Q: What is the target?

A: An OmpA-like domain-containing protein from Flavobacteriaceae, possibly just one domain of it. The site spans helices and adjoining loop residues.

Q: The target sequence is: MIQVTQGDDLAKVFKIENIYFDFDKSNIRYDASVQLAKILEVMQEYPKMKIDVRSHTDSRGSDSYNMALSDRRVKSTIKWLIANGVSADRLTGRGYGESQLTNHCSNGVDCSKEEHQANRRSEFIIVSME

The starting design, a 64-residue helical minibinder, is: SVDYASMSEKELRKALARRIRENMEAGAGMAKFVRAVKKNPRVAEIAKEVGEEVYEEMEAEAAQ

Predicted complex (target, then binder):
Amino acid sequence: MIQVTQGDDLAKVFKIENIYFDFDKSNIRYDASVQLAKILEVMQEYPKMKIDVRSHTDSRGSDSYNMALSDRRVKSTIKWLIANGVSADRLTGRGYGESQLTNHCSNGVDCSKEEHQANRRSEFIIVSME
Amino acid sequence: SVDYASMSEKELRKALARRIRENMEAGAGMAKFVRAVKKNPRVAEIAKEVGEEVYEEMEAEAAQ
């Protein structure tokens, strides 16, 4: 039995894959739709659950550019979830740009494609179960 | 209500493309569609290919 608590990343708990965006875009790709449908299924199973949607970039690009891009990506993700049946009052979120990297790959550091990829992620943090 | 599993590959690709485009244009219905197609692995795999193609076509159209 899977246990869920406030603060958990819904995608990690339920082994839902990361959603990806095309370079410089915030449109929801078909493959992202498949993963978001799984997020939706969990939220339907827990009808009082509220989540905070977060989007992160890698460090390539300016801080302000990445903040704006990630914010647009969150808005697109939330819009998709609402359009597919999640009440708007169950969703919050904002972009984080490159402010919360998972590794050492800050501006100017020579990192592999895989290391940058690790930072390009979305999170679905459980804010409330009630 | 659509029986994707019984379709030939040619019929299936056409039906999936039409439905995915309709859902994307309407801005709704995609979660119900994804749930339906995942019940059959053959259909799900073809839907992945077709869905990526439809997405690319619609993005190119929007760039006009």

What are its edits judged on?

A: Predictions: all structures and outcomes here are computed, not measured. Each candidate is compared with the baseline, the best design so far.

Q: Binder Tyr55, in helix 3, hydrogen-bonds to target Asp22 and lies against Asn27 and Arg29. Is binding impaired by Y55D?

A: No, predicted binding improves, and this becomes the baseline. Asp55 forms a salt bridge with target Arg29 and hydrogen-bonds to the backbone of Tyr30 and Asp31. These probably outweigh the nearby negative charge of Asp31 and the loss of some polar contacts elsewhere.

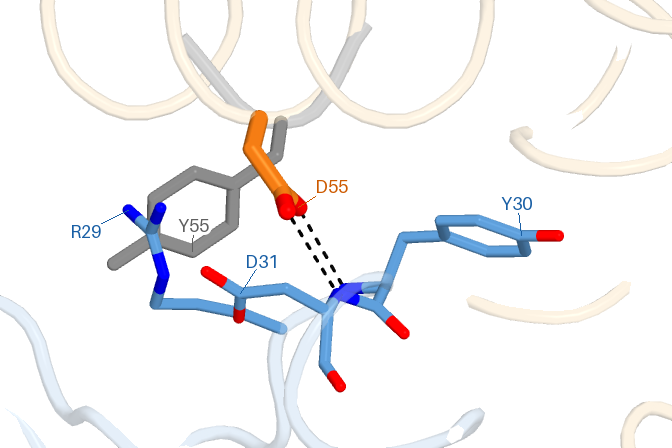
Y55D by target Arg29, Tyr30 and Asp31, the old binder overlaid on the new pose, with the old side chain gray, the new orange and target residues blue. Each close-up shows one of several predicted models, with close polar atoms joined by dashes; only those that persist from model to model count as bonds in the text.

Q: Binder Ile20, in helix 1, touches target Tyr30, and Asp55 pairs with Arg29. Is binding enhanced by I20V with D55P?

A: No, it is predicted to fall sharply, with no reliable pose. Proline removes the charge and may distort helix 3, though this pair cannot assign blame.

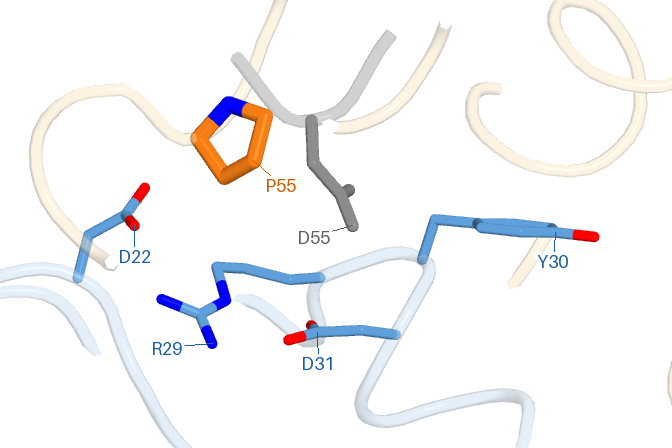
D55P with target Asp22, Arg29, Tyr30 and Asp31.

Q: Binder loop residue Ala28 grazes target Ala83 and Asn84. How would A28S fare?

A: Likely on par with the baseline, which stays. Serine makes the same glancing contacts.

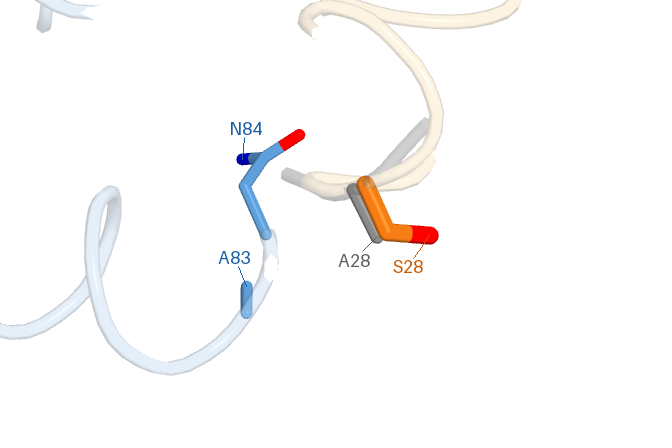
A28S with target Ala83 and Asn84.

Q: Gly29, in the same loop, only brushes target Asn84. Should I worry about G29K?

A: No, predicted binding holds, though the edit is not kept. Lysine is just as peripheral, and small contact gains elsewhere bring no clear benefit.

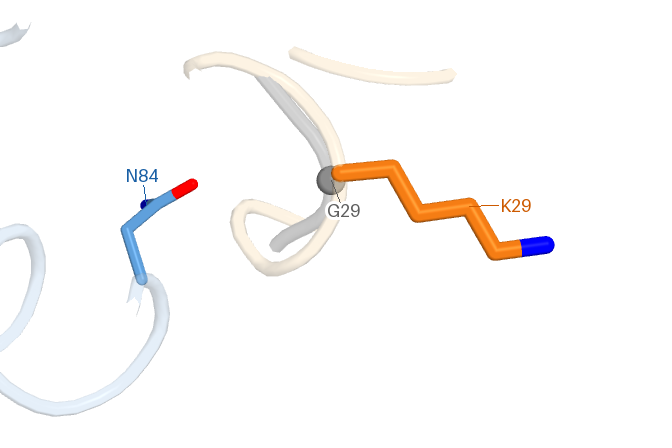
G29K with target Asn84.

Q: Binder Phe33, in helix 2, rests on target Tyr30. Might F33Y bind more poorly?

A: Yes, much poorer binding is expected. Tyrosine still meets Tyr30, so the contacts don't explain it. Perhaps the added hydroxyl is costly to bury.

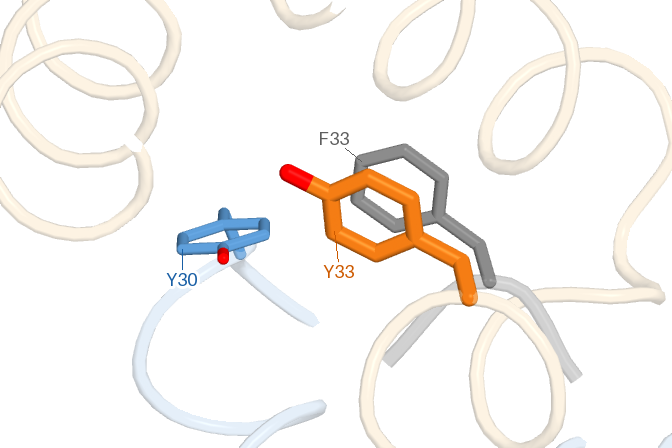
F33Y with target Tyr30.

Q: Binder Lys48, in helix 3, has no lasting target contact. Say what K48L does to the interaction.

A: It tightens the modelled interaction and is carried forward. Leucine packs against target Tyr30 and Asp31, and binder Val34 and Ala47 also reach Tyr30. Although Asp55 loses some contacts, a fuller nonpolar surround for that ring plausibly explains the gain.

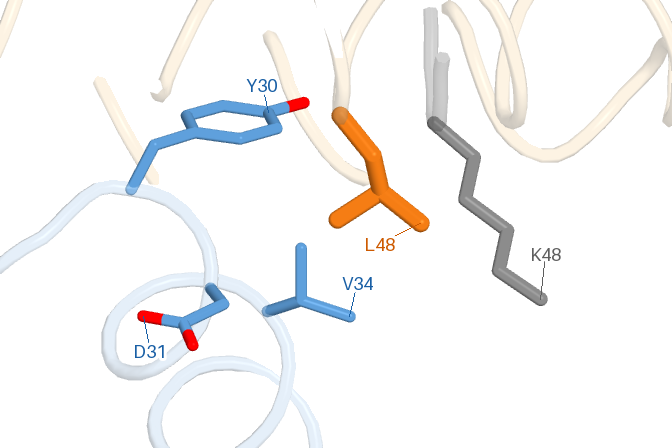
K48L with target Tyr30, Asp31 and Val34.

Q: Binder Val34, in helix 2, sits against target Tyr30, Val34 and Ala37. Is binding impaired by V34G?

A: Yes, severely, in the prediction. Glycine makes no stable contact, and binder Met30 and Ala31 lose their backbone hydrogen bonds to target Asn84. Removing the side chain likely empties a hydrophobic patch and loosens the helix.

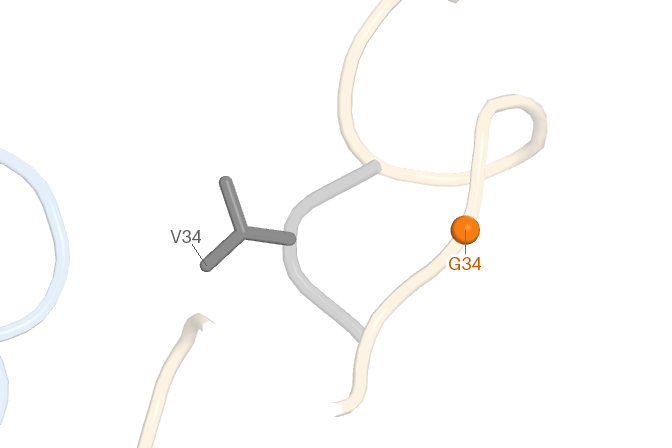
V34G, the old binder overlaid on the new pose, with no target residue close enough to draw.

Q: Binder Gly29 brushes target Asn84, while Ala31, in helix 2, packs against it and bonds to it through the backbone. Is binding enhanced by G29R with A31G?

A: No, predicted binding is diminished. Arg29 of the binder stays peripheral, and Gly31 keeps the hydrogen bond but loses the packing. Since lysine is tolerated at 29, the missing methyl is the likelier cause, though it is not isolated.

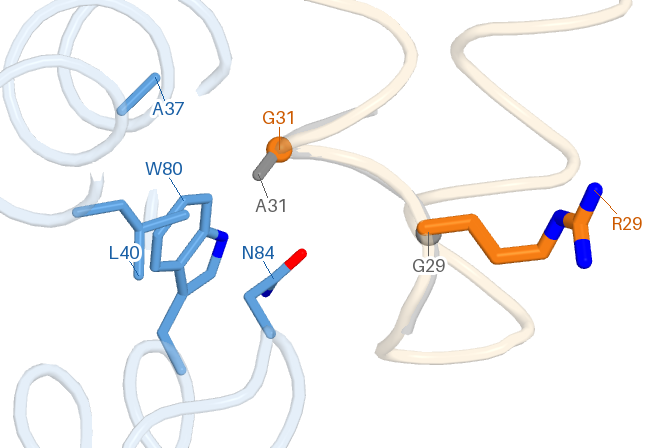
A31G and G29R with target Ala37, Leu40, Trp80 and Asn84.

Q: With binder Ala31 still against target Asn84, how would A31V fare?

A: Likely far worse than the baseline. Valine reaches target Ala37, Leu40, Trp80 and Asn84, but the backbone hydrogen bond disappears, as does binder Met24's contact with Tyr30. The extra bulk may push the helix out of place.

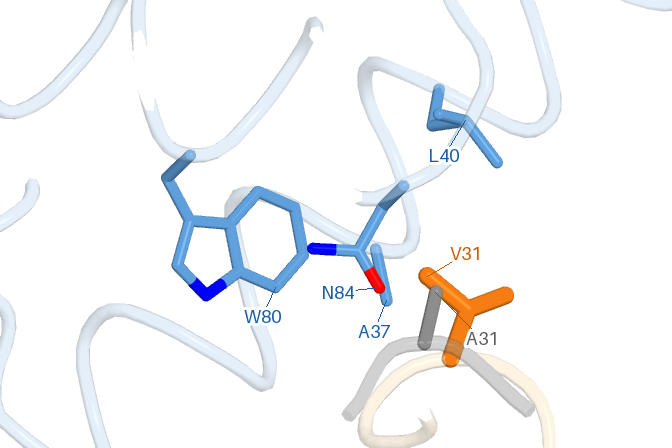
A31V with target Ala37, Leu40, Trp80 and Asn84.

Q: Binder Asp55 now lies against target Arg29 and bonds to the Tyr30 backbone. Is the reversion D55Y a concern?

A: Yes, binding is predicted to worsen. Tyrosine bonds to target Asp22 and touches Asn27, Ile28 and Arg29, but gives up the backbone bond. A short acidic side chain again seems the better match.

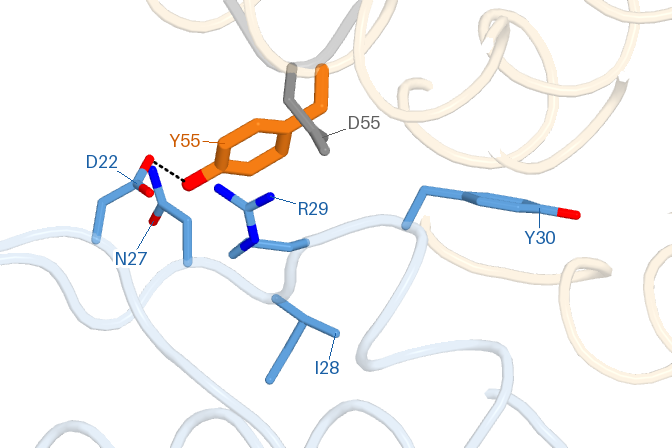
D55Y with target Asp22, Asn27, Ile28, Arg29 and Tyr30.

Q: Binder Gly51, in helix 3, makes faint contact with target Tyr30. Might G51Y bind more poorly?

A: Yes, far poorer binding is expected, and no dependable pose emerges. There is probably no room for a ring where this helix passes Tyr30.

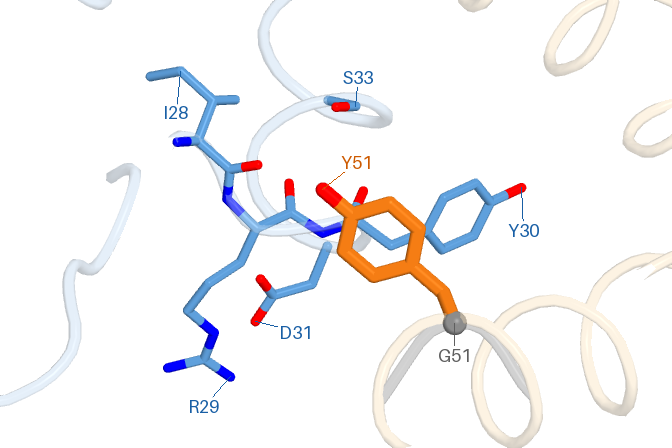
G51Y overlaid on the earlier design's pose, with target Ile28, Arg29, Tyr30, Asp31 and Ser33.

Q: Binder Ala28 grazes target Ala83 and Asn84, and Lys38, in helix 2, forms a salt bridge with Glu41. Say what A28S with K38Q does.

A: The pair tightens the predicted interaction, and both edits join the baseline. Ser28 skims target Ala83, Gln38 skims target Val34, and binder Arg35 takes up the bridge to Glu41. Perhaps Arg35 benefits from losing a competing positive neighbour. A28S alone is neutral on an earlier baseline, which points toward K38Q without proving it.

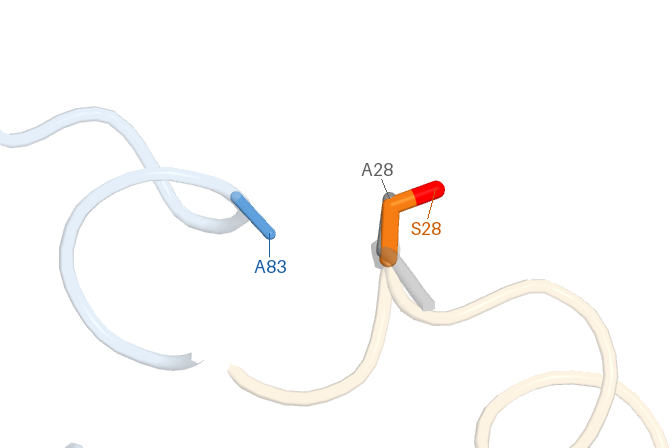
A28S with target Ala83.

Q: Binder Met24, in helix 1, touches target Tyr30, and Met30, in helix 2, packs against Tyr30 and Trp80. Is binding impaired by M24L with M30H?

A: Yes, heavily, by prediction. Leu24 hardly reaches the target, and His30 keeps only the backbone bond to target Asn84. Binder Phe33 and Val34 also leave Tyr30, and Arg35 loses its bridge. The hydrophobic cluster seems to unravel, through either edit or both.

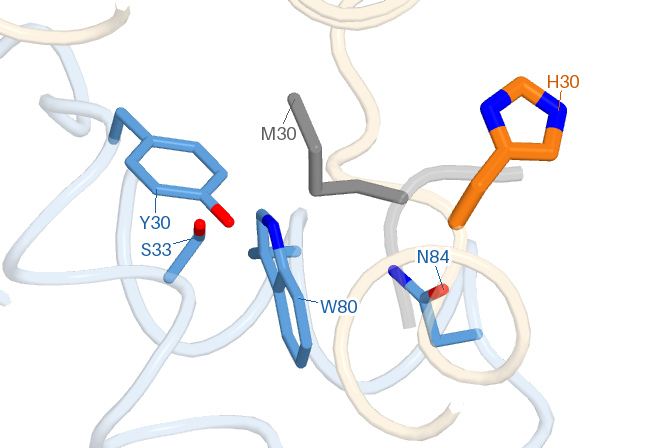
M30H with target Tyr30, Ser33, Trp80 and Asn84.

Q: Binder Glu25, in helix 1, has no persistent target contact. Is binding enhanced by E25K?

A: No, predicted binding is essentially unaltered, and the baseline stays. Lysine finds no partner either, presumably why the charge reversal matters little.

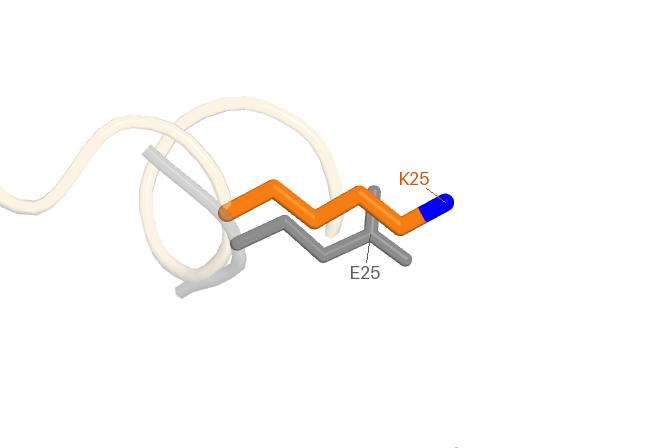
E25K, with no target residue close enough to draw.

Q: In binder helix 3, Ala47 touches target Tyr30, and Glu59 sits near the like-charged Asp22. How would A47R with E59Y fare?

A: Likely much worse, with no trustworthy pose. Arginine may crowd Tyr30, overwhelming any relief of repulsion, but the edits are not separated.

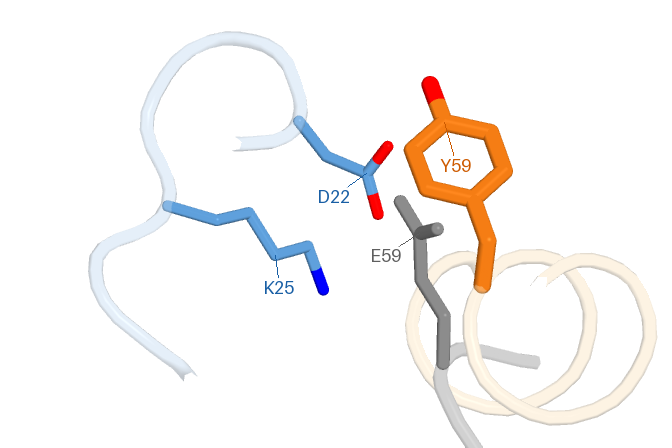
E59Y with target Asp22 and Lys25.

Q: Binder loop residue Gly27 just brushes target Ala83. Should G27L worry me?

A: Yes, predicted binding drops steeply, and the pose becomes uncertain. The turn may need a backbone shape that glycine adopts easily.

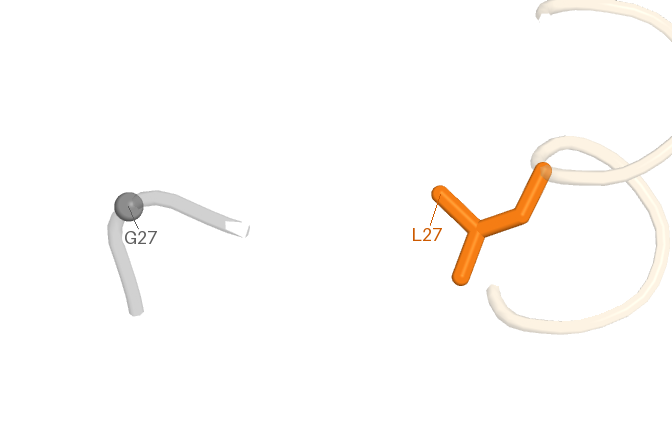
G27L overlaid on the earlier design's pose, with no target residue close enough to draw.

Q: Binder Ile20 rests on target Tyr30. Might I20V alone bind more poorly?

A: No, similar binding is expected, and the edit is not kept. Valine still reaches Tyr30, which suggests that proline caused the earlier loss with I20V and D55P.

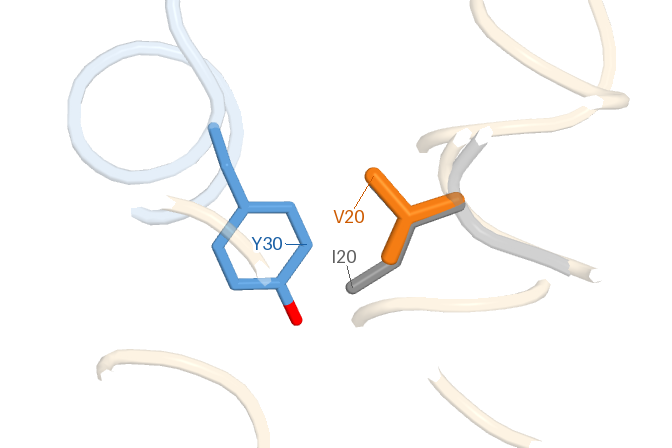
I20V with target Tyr30.

Q: Binder Ala47 lies against target Tyr30. Say what A47W does to the interaction.

A: It greatly loosens the modelled interaction, leaving no credible pose. As with the arginine candidate, the space seems too tight for a large side chain.

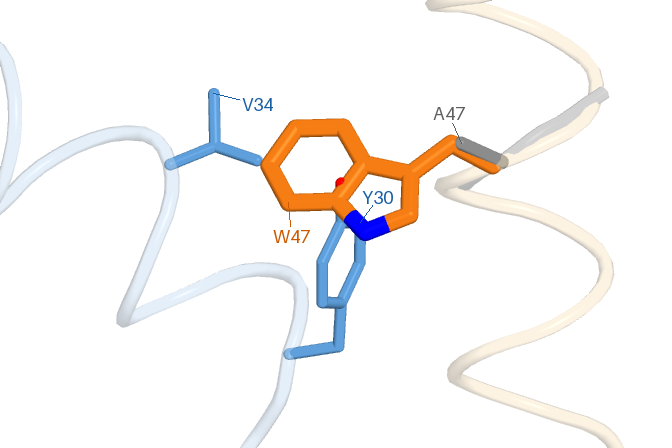
A47W overlaid on the earlier design's pose, with target Tyr30 and Val34.

Q: Binder Val34 covers target Tyr30, Val34 and Ala37. Is binding impaired by V34S?

A: Yes, it is predicted to weaken. Serine only grazes target Val34 and Ala37, and a new bridge from binder Glu59 to target Arg29 does not compensate. Like glycine, it probably offers too little nonpolar surface.

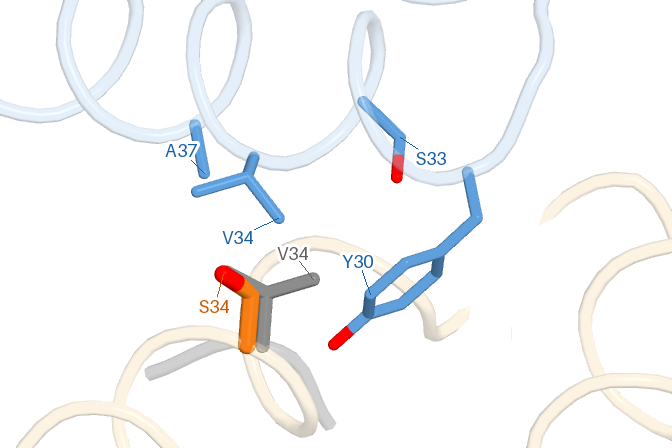
V34S with target Tyr30, Ser33, Val34 and Ala37.

Q: Which design is best overall?

A: The one carrying A28S, K38Q, K48L and Y55D, predicted to bind far better than the start, with a confidently modelled interface: SVDYASMSEKELRKALARRIRENMEAGSGMAKFVRAVQKNPRVAEIALEVGEEVDEEMEAEAAQ

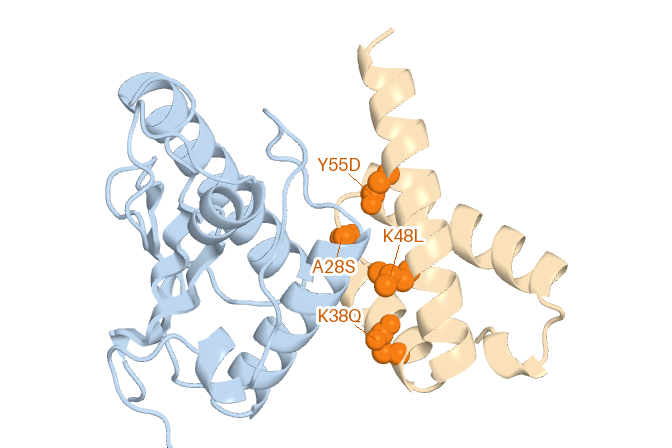
The final complex, target pale blue and binder pale orange, with side chains that differ from the start as orange spheres.

Q: What does this target want from a binder?

A: The predictions favor a nonpolar cradle for target Tyr30, built from binder Ile20, Met24, Met30, Phe33, Val34, Ala47 and Leu48, with valine acceptable at 20. Binder Met30 also reaches target Trp80, and binder Val34 covers target Val34 and Ala37.

At the edges, they favor aspartate at 55 for target Arg29 and the Tyr30 backbone, Arg35 for target Glu41 and Gln44 with neutral Gln38 nearby, and backbone bonds from binder Met30 and Ala31 to target Asn84. Binder positions 25, 28 and 29 tolerate the polar replacements tried alone.

They disfavor added bulk at binder Gly27, Ala31, Ala47 and Gly51, a hydroxyl on Phe33, tyrosine or probably proline at 55, and a small or polar residue at 34.